# Side-chain recognition between a minibinder and a stress responsive protein

The target was a stress responsive protein from Planctomycetota.

Target sequence: MLSHAVYFTMKDKGSIKSLIESCRTHLTNHPGVLSFAVGTCASEYDRQVNDRDFDVALEIIFESHAAHDTYQTSDRHQQFIADNAEKWAQVRVFDVDVDTLERN

Starting binder sequence: GETYRFDLTERQQDRLLEIYKVIPGFFDYYKIDFELIKKGKIEAKSKAGAALVKALLKKIDAEQ

Predicted starting complex, target first:
């Protein structure tokens, strides 16, 4: 089980909405996805430990490394990169081997 | 493995370099090699990488 979290800083803040729409179009409904979330920085939470240096976060939990690897090389993911890569000023990726997942 | 080679215009070369600066590890994942970029060439050592290069070039060309 792999958590794949991606934090984007946009060159132009006017592109935030279009990036989220592109995530919905290209990155949903992939095989082996347990959870999919995309959103913006909740800047109201501004404690010292809060990292607010991003515009869009994409957070996906895959059932396996294989499902993640299939997603990464998929045609839809390639189109997502091609459509959006020039809009990004910075991309930070956090890949986590999930030890525990609890859902209610 | 198959190697897919692309000749680049100066504009395509410059735009791909800017993207590479932001997401260099992603290109490595797709086996896209920038070693010949200064000679106006790029290589992909996978079908997925070749498809990504084609999609990027099409997008770059459409924004002239």

All structures and binding effects described here were computed, not measured.

## The binder's second and third helices

The first step was L56W, in the binder's third helix, and its predicted consequence for complex formation was a large loss. Leu56 had rested against the target's Ala82, whereas the tryptophan variant could not be placed reliably on the target. An alanine lets a neighboring helix come close, so there was probably too little room for an indole ring. The starting design remained the baseline.

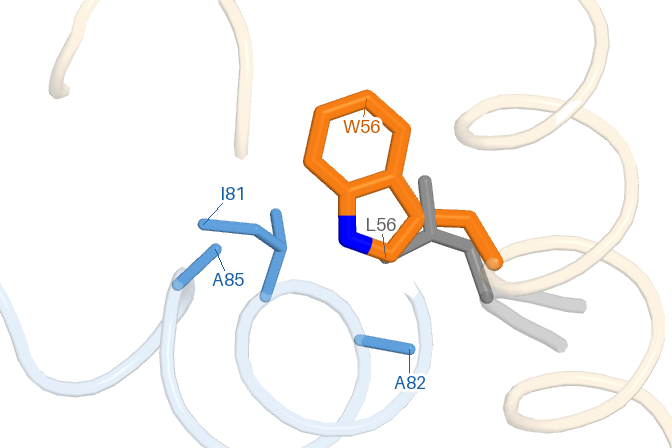
L56W beside target Ile81, Ala82 and Ala85, with the old side chain in gray, the new one in orange and the target's residues in blue. Throughout, dashed lines are the polar contacts of just the one model drawn; only those that persist from model to model count as bonds in the text.

With L52P, one turn earlier in the same helix, the binder was predicted to hold the target far less firmly. Leu52 had lain against the target's Gln78 and Ile81 and made a backbone hydrogen bond to Gln78. No dependable arrangement emerged for the variant. Proline lacks both an amide hydrogen and leucine's reach, so it may have disturbed the helix as well as the packing.

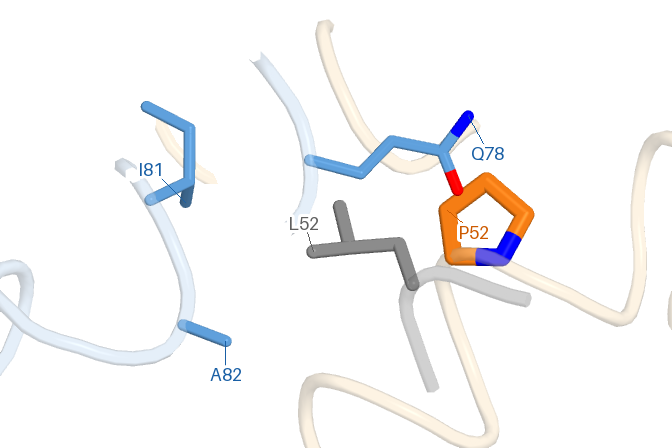
L52P laid onto the baseline's pose, with target Gln78, Ile81 and Ala82.

The pair Y30T and L52Y was expected to weaken binding greatly. Tyr30, in the binder's second helix, had hydrogen-bonded to the target's His77 and the backbone of Gln72 while lying against Thr73 and Gln78. Threonine was probably too short to replace it, and tyrosine may have crowded the site of Leu52. The modelled complex was uncertain, and this step could not separate the two effects.

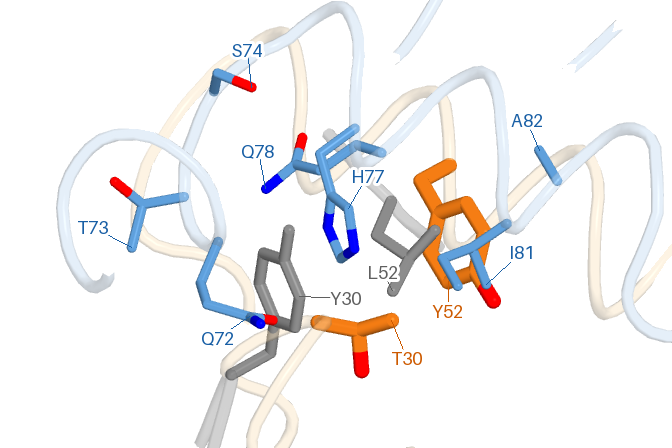
Y30T and L52Y near target Gln72, Thr73, His77, Gln78 and Ile81.

For Y29H, also in the second helix, the computed effect on complex formation was a loss. Tyr29 had made a hydrogen bond to the target's Asp69 and leaned on Gln72, while histidine only grazed Gln72 and Thr73. The smaller ring, though polar, apparently could not span the same distance. The baseline kept its tyrosine.

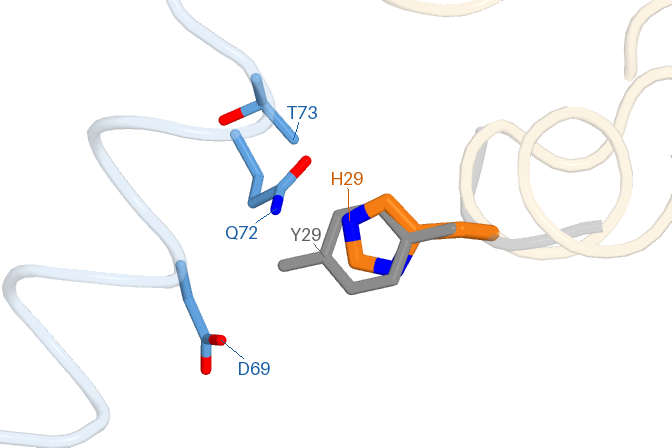
Y29H with target Asp69, Gln72 and Thr73.

With Y30T alone, the modelled binder held the target much less firmly, and its position was poorly defined. Replacing Tyr30 was thus enough for a large predicted loss even with Leu52 intact. Threonine retained a hydroxyl group, but presumably lacked the long, rigid ring that had carried one to the target's His77 and Gln72 backbone.

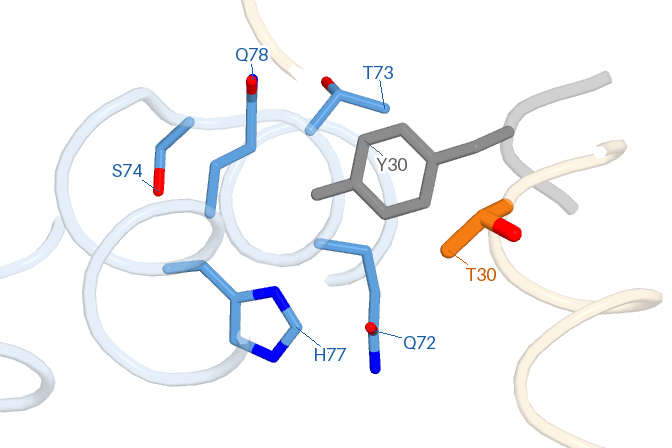
Y30T superimposed on the baseline's pose, with target Gln72, Thr73, Ser74, His77 and Gln78.

## The loop facing target Trp88

I23M, in the loop between the binder's first two helices, was expected to weaken binding. Ile23 had nestled against the target's Trp88 and Val91, and the methionine variant had no well-defined bound position. Both side chains are hydrophobic, which suggested that the branched shape and lower flexibility of isoleucine mattered here.

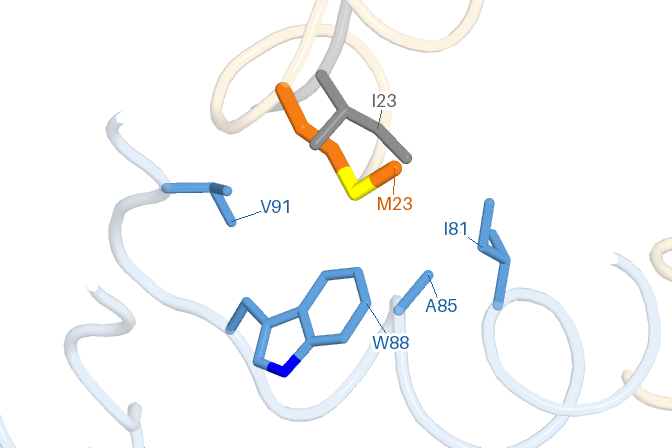
I23M among target Ile81, Ala85, Trp88 and Val91.

## Along the target helix from Asp75 to Glu86

The next step, A48Y in the binder's third helix, brought a predicted loss in complex formation. Ala48 had only brushed the target's Thr73 and Gln78. A large, rigid aromatic ring may have fitted that space poorly, although the variant's placement was too uncertain to establish a clash.

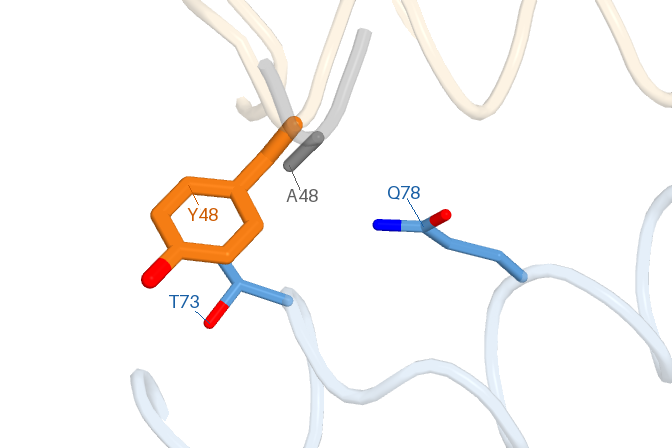
A48Y next to target Thr73 and Gln78.

With K59V, farther along that helix, the binder was predicted to hold the target far less firmly. Lys59 had lain against the target's Asp83, and the valine variant gave no trustworthy complex. The mutation removed a long, positive side chain from an acidic neighborhood and introduced a residue less suited to helices. Either change could have contributed.

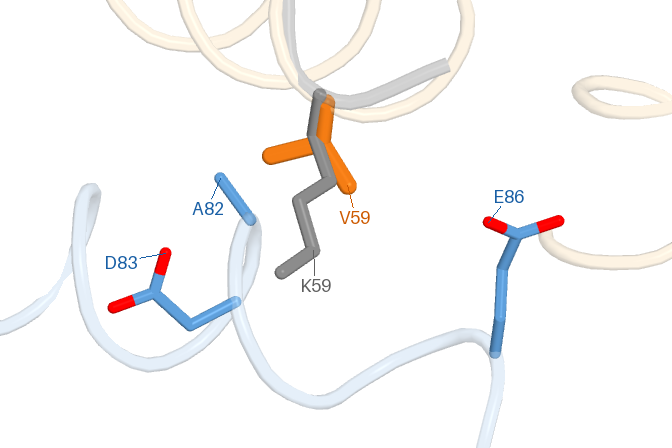
K59V laid onto the baseline's pose, with target Ala82, Asp83 and Glu86.

A55G, in the middle of the third helix, was expected to weaken binding. Ala55 had made only slight contact with the target's Ala82, yet the glycine variant could not be positioned with confidence. Since so little contact was at stake, glycine's tendency to loosen a helix was a plausible cause.

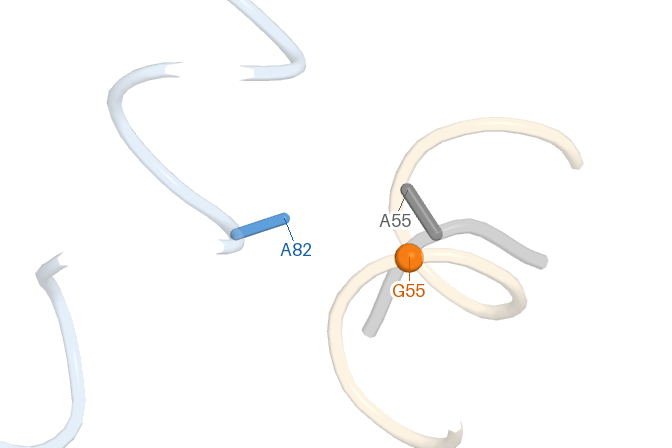
A55G opposite target Ala82.

A51K and L56R came together in the third helix, and their computed consequence for complex formation was a large loss. Ala51 had skimmed the target's Gln78, and Leu56 had covered Ala82. The new contacts could not be assigned reliably. A bulky, charged arginine at a close nonpolar contact was a likely liability, but neither mutation was tested alone.

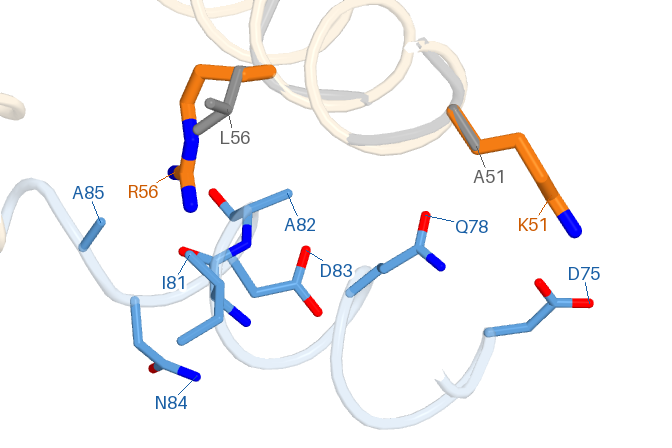
A51K and L56R overlaid on the baseline's pose, with target residues including Asp75, Gln78, Ile81, Ala82 and Asp83.

With A51N, the modelled binder held the target more firmly. Where alanine had lightly touched the target's Gln78, asparagine lightly touched Asp75 as well, and elsewhere the binder's Arg15 gained packing against target Glu86. A small amide may have suited these polar neighbors, though such faint contacts explained the gain only in part. This variant became the baseline.

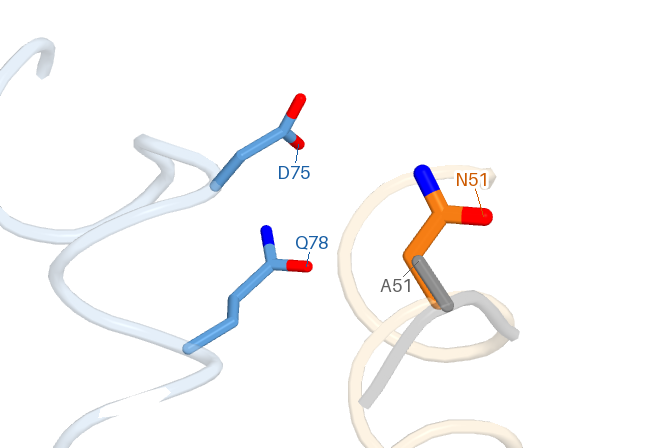
A51N beside target Asp75 and Gln78.

Y30W combined with L52S was expected to weaken binding severely. In the new baseline, the binder's Tyr30 still hydrogen-bonded to the target's His77 and Gln72 backbone, and it joined Leu52 in covering target Gln78 and Ile81. The variant had no reliable bound arrangement. Tryptophan lacked the phenolic hydroxyl and serine lacked leucine's nonpolar bulk, so either or both could have been responsible.

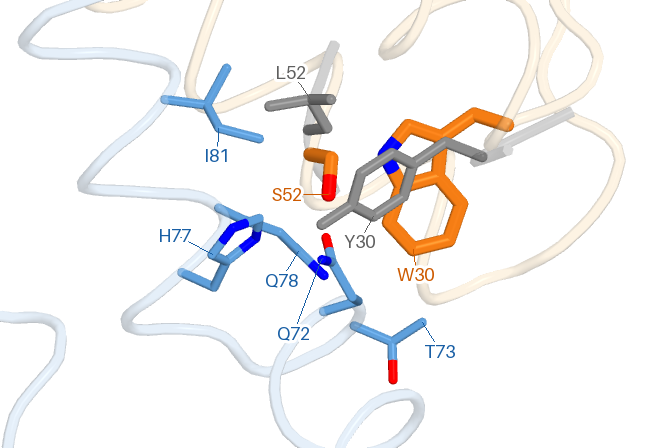
Y30W and L52S laid onto the baseline's pose, with target Gln72, Thr73, His77, Gln78 and Ile81.

For I60V, late in the third helix, the predicted effect on complex formation was a large loss. Both side chains merely grazed the target's Glu86. The binder's Arg15 lost its packing against that glutamate, while its Glu18 gained a salt bridge to target Lys11. These shifts did not readily explain so large an effect, and the missing methyl group may have mattered within the binder's own fold.

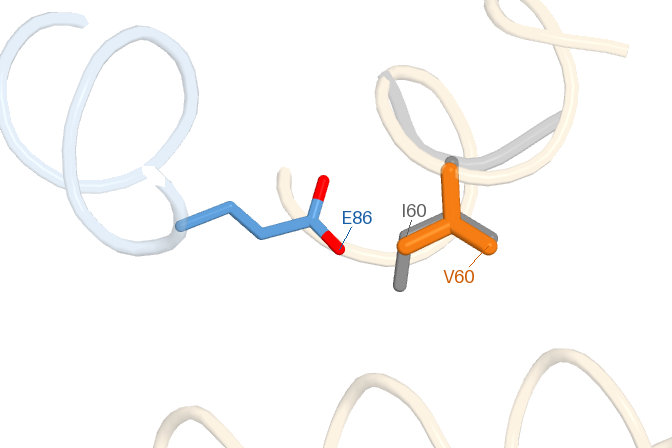
I60V near target Glu86.

## From the binder's second helix back to its first

With F26E, in the second helix, the binder was predicted to hold the target more firmly. Phe26 had lain against the target's Ile81 and Val93, whereas glutamate made only glancing contact with Gln72. The hydrogen bond from binder Tyr29 to target Asp69 also disappeared. The contacts therefore did not account for the gain. F26E joined A51N in the baseline.

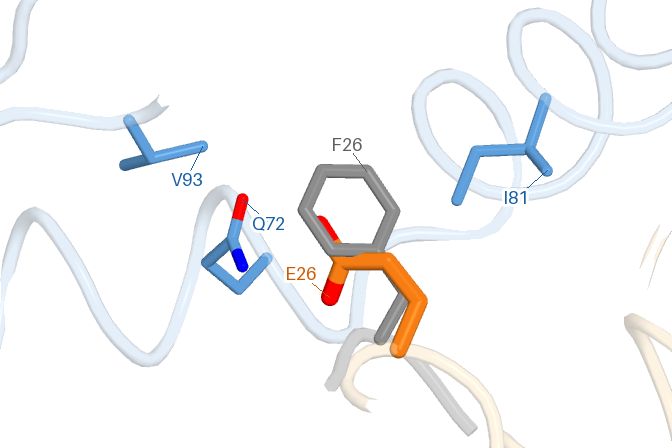
F26E with target Gln72, Ile81 and Val93.

The loop mutation I23V was expected to weaken binding greatly. Valine still met the target's Trp88 and Val91, as isoleucine had, so no lost partner explained the result. Taken with the methionine variant, it suggested that this hydrophobic patch needed both the length and the branching of isoleucine, which was retained.

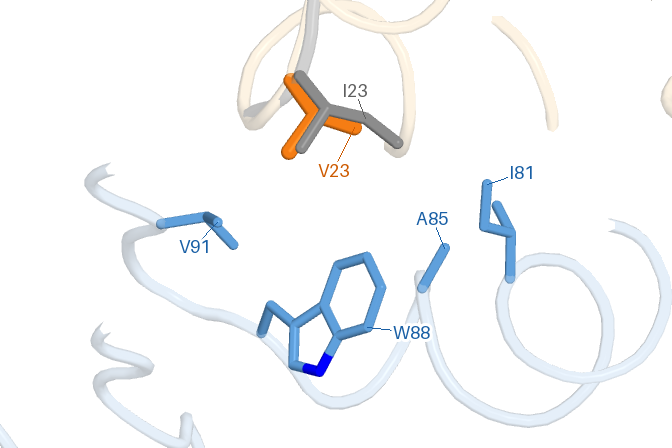
I23V among target Ile81, Ala85, Trp88 and Val91.

I19V, in the first helix, made essentially no difference to predicted complex formation. Either residue sat against the target's Ala85 and Glu86. The shortening that had been costly at binder positions 23 and 60 was tolerated here, perhaps because the extra carbon added little to the fit. The baseline kept Ile19.

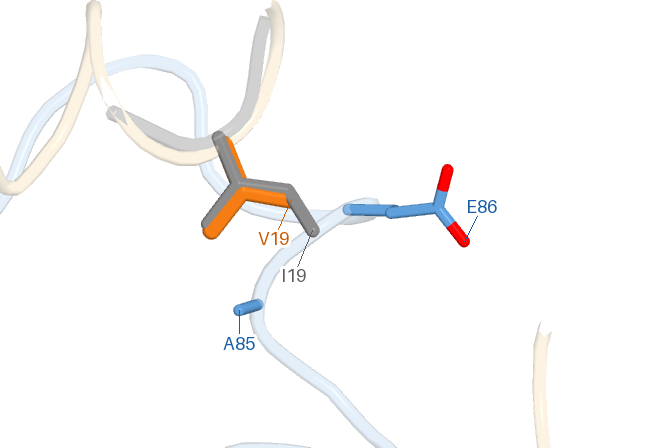
I19V against target Ala85 and Glu86.

## The binder's third helix opposite target Gln78 and Ala82

With L56M, the modelled binder held the target less firmly. Methionine preserved the contact with the target's Ala82, and the binder's Glu26 gained packing against target Ile81, so the contacts gave no clear reason for the loss. Alongside the tryptophan and arginine variants, the result suggested a preference for leucine's compact, branched shape.

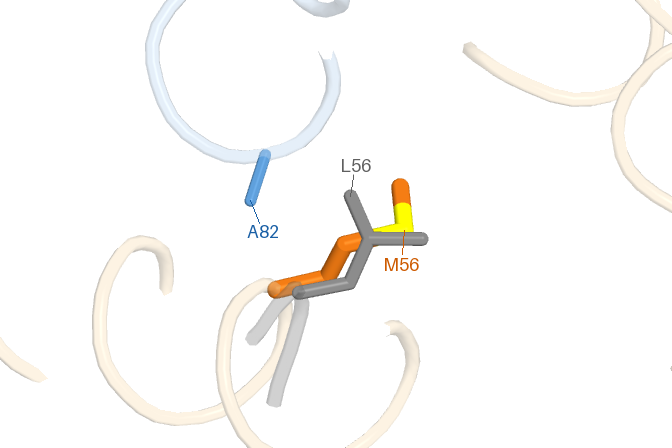
L56M opposite target Ala82.

A55L together with E63N was expected to improve binding. Leu55 settled against the target's Gln78 and Gln79, where alanine had only brushed Gln79 and Ala82. Near the binder's end, Asn63 scarcely met target Glu86, but it removed a negative charge that had sat close to that residue. Elsewhere, binder Asn51 gained a hydrogen bond to target Gln78, and binder Val22 and Glu26 gained packing against target Gln90 and Ile81, respectively. Fuller packing and reduced repulsion were both plausible causes, and neither was isolated. Both mutations entered the baseline.

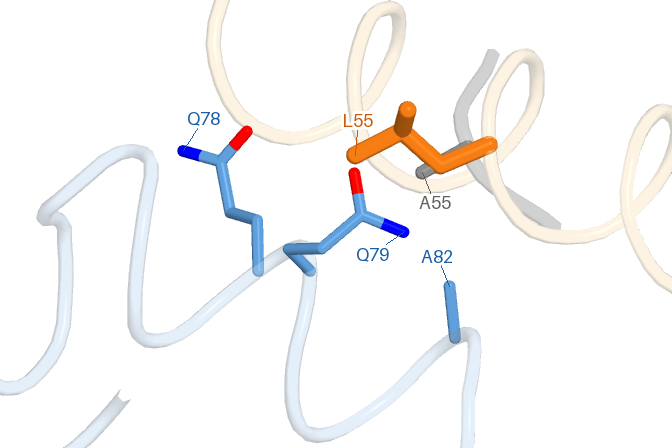
A55L with target Gln78, Gln79 and Ala82.

For A48L, the computed consequence for complex formation was a gain. Ala48 had hardly reached the target's Gln78, whereas Leu48 lay against Thr73 and Gln78 and made a backbone hydrogen bond to the latter. Binder Asn51 gave up its packing against Gln78. Leucine could probably adapt to a space that suited tyrosine's rigid ring poorly, although the two were tested on different baselines. The mutation was kept.

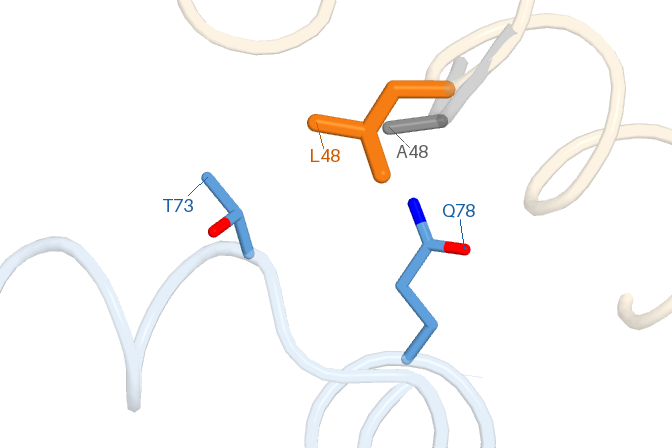
A48L next to target Thr73 and Gln78.

## The interface as a whole

The highest-ranked variant carried F26E, A48L, A51N, A55L and E63N. It was predicted to bind far better than the starting design, and its interface was modelled with confidence.

Final binder sequence: GETYRFDLTERQQDRLLEIYKVIPGEFDYYKIDFELIKKGKIEAKSKLGANLVKLLLKKIDANQ

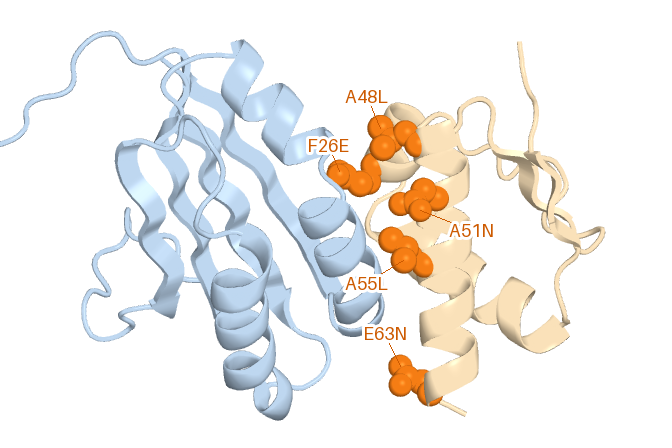
The whole final complex, with the target in pale blue, the binder in pale orange and the side chains that differ from the start as orange spheres.

The predictions favored a row of leucines on the binder's third helix. Leu48 met the target's Thr73 and Gln78, Leu52 met Gln78 and Ile81, Leu55 met Gln78 and Gln79, and Leu56 met Ala82. Polar binder residues accompanied them: Asn51 hydrogen-bonded to target Gln78, and the long Lys59 lay along target Ala82 and Asp83. Leu55 and a neutral residue at position 63 were supported only as a pair.

On the binder's second helix, the predictions favored tyrosine at position 30, reaching the target's His77 and Gln72 backbone, and tyrosine over histidine at position 29. Position 26 did not need an aromatic ring, and its glutamate ended up hydrogen-bonded to target Gln72. Toward the binder's first helix, Ile23 and Val22 supplied branched nonpolar side chains around target Trp88, Arg15 formed a salt bridge with target Glu86, and position 19 accepted either isoleucine or valine.

The changes to avoid in the binder, as predicted, were proline at 52 or glycine at 55 within the helix, large aromatic rings at 48 or 56, and short replacements for Tyr30 or Lys59. Even conservative substitutions were disfavored at Ile23, Leu56 and Ile60, where exact shape appeared to matter beyond hydrophobic character.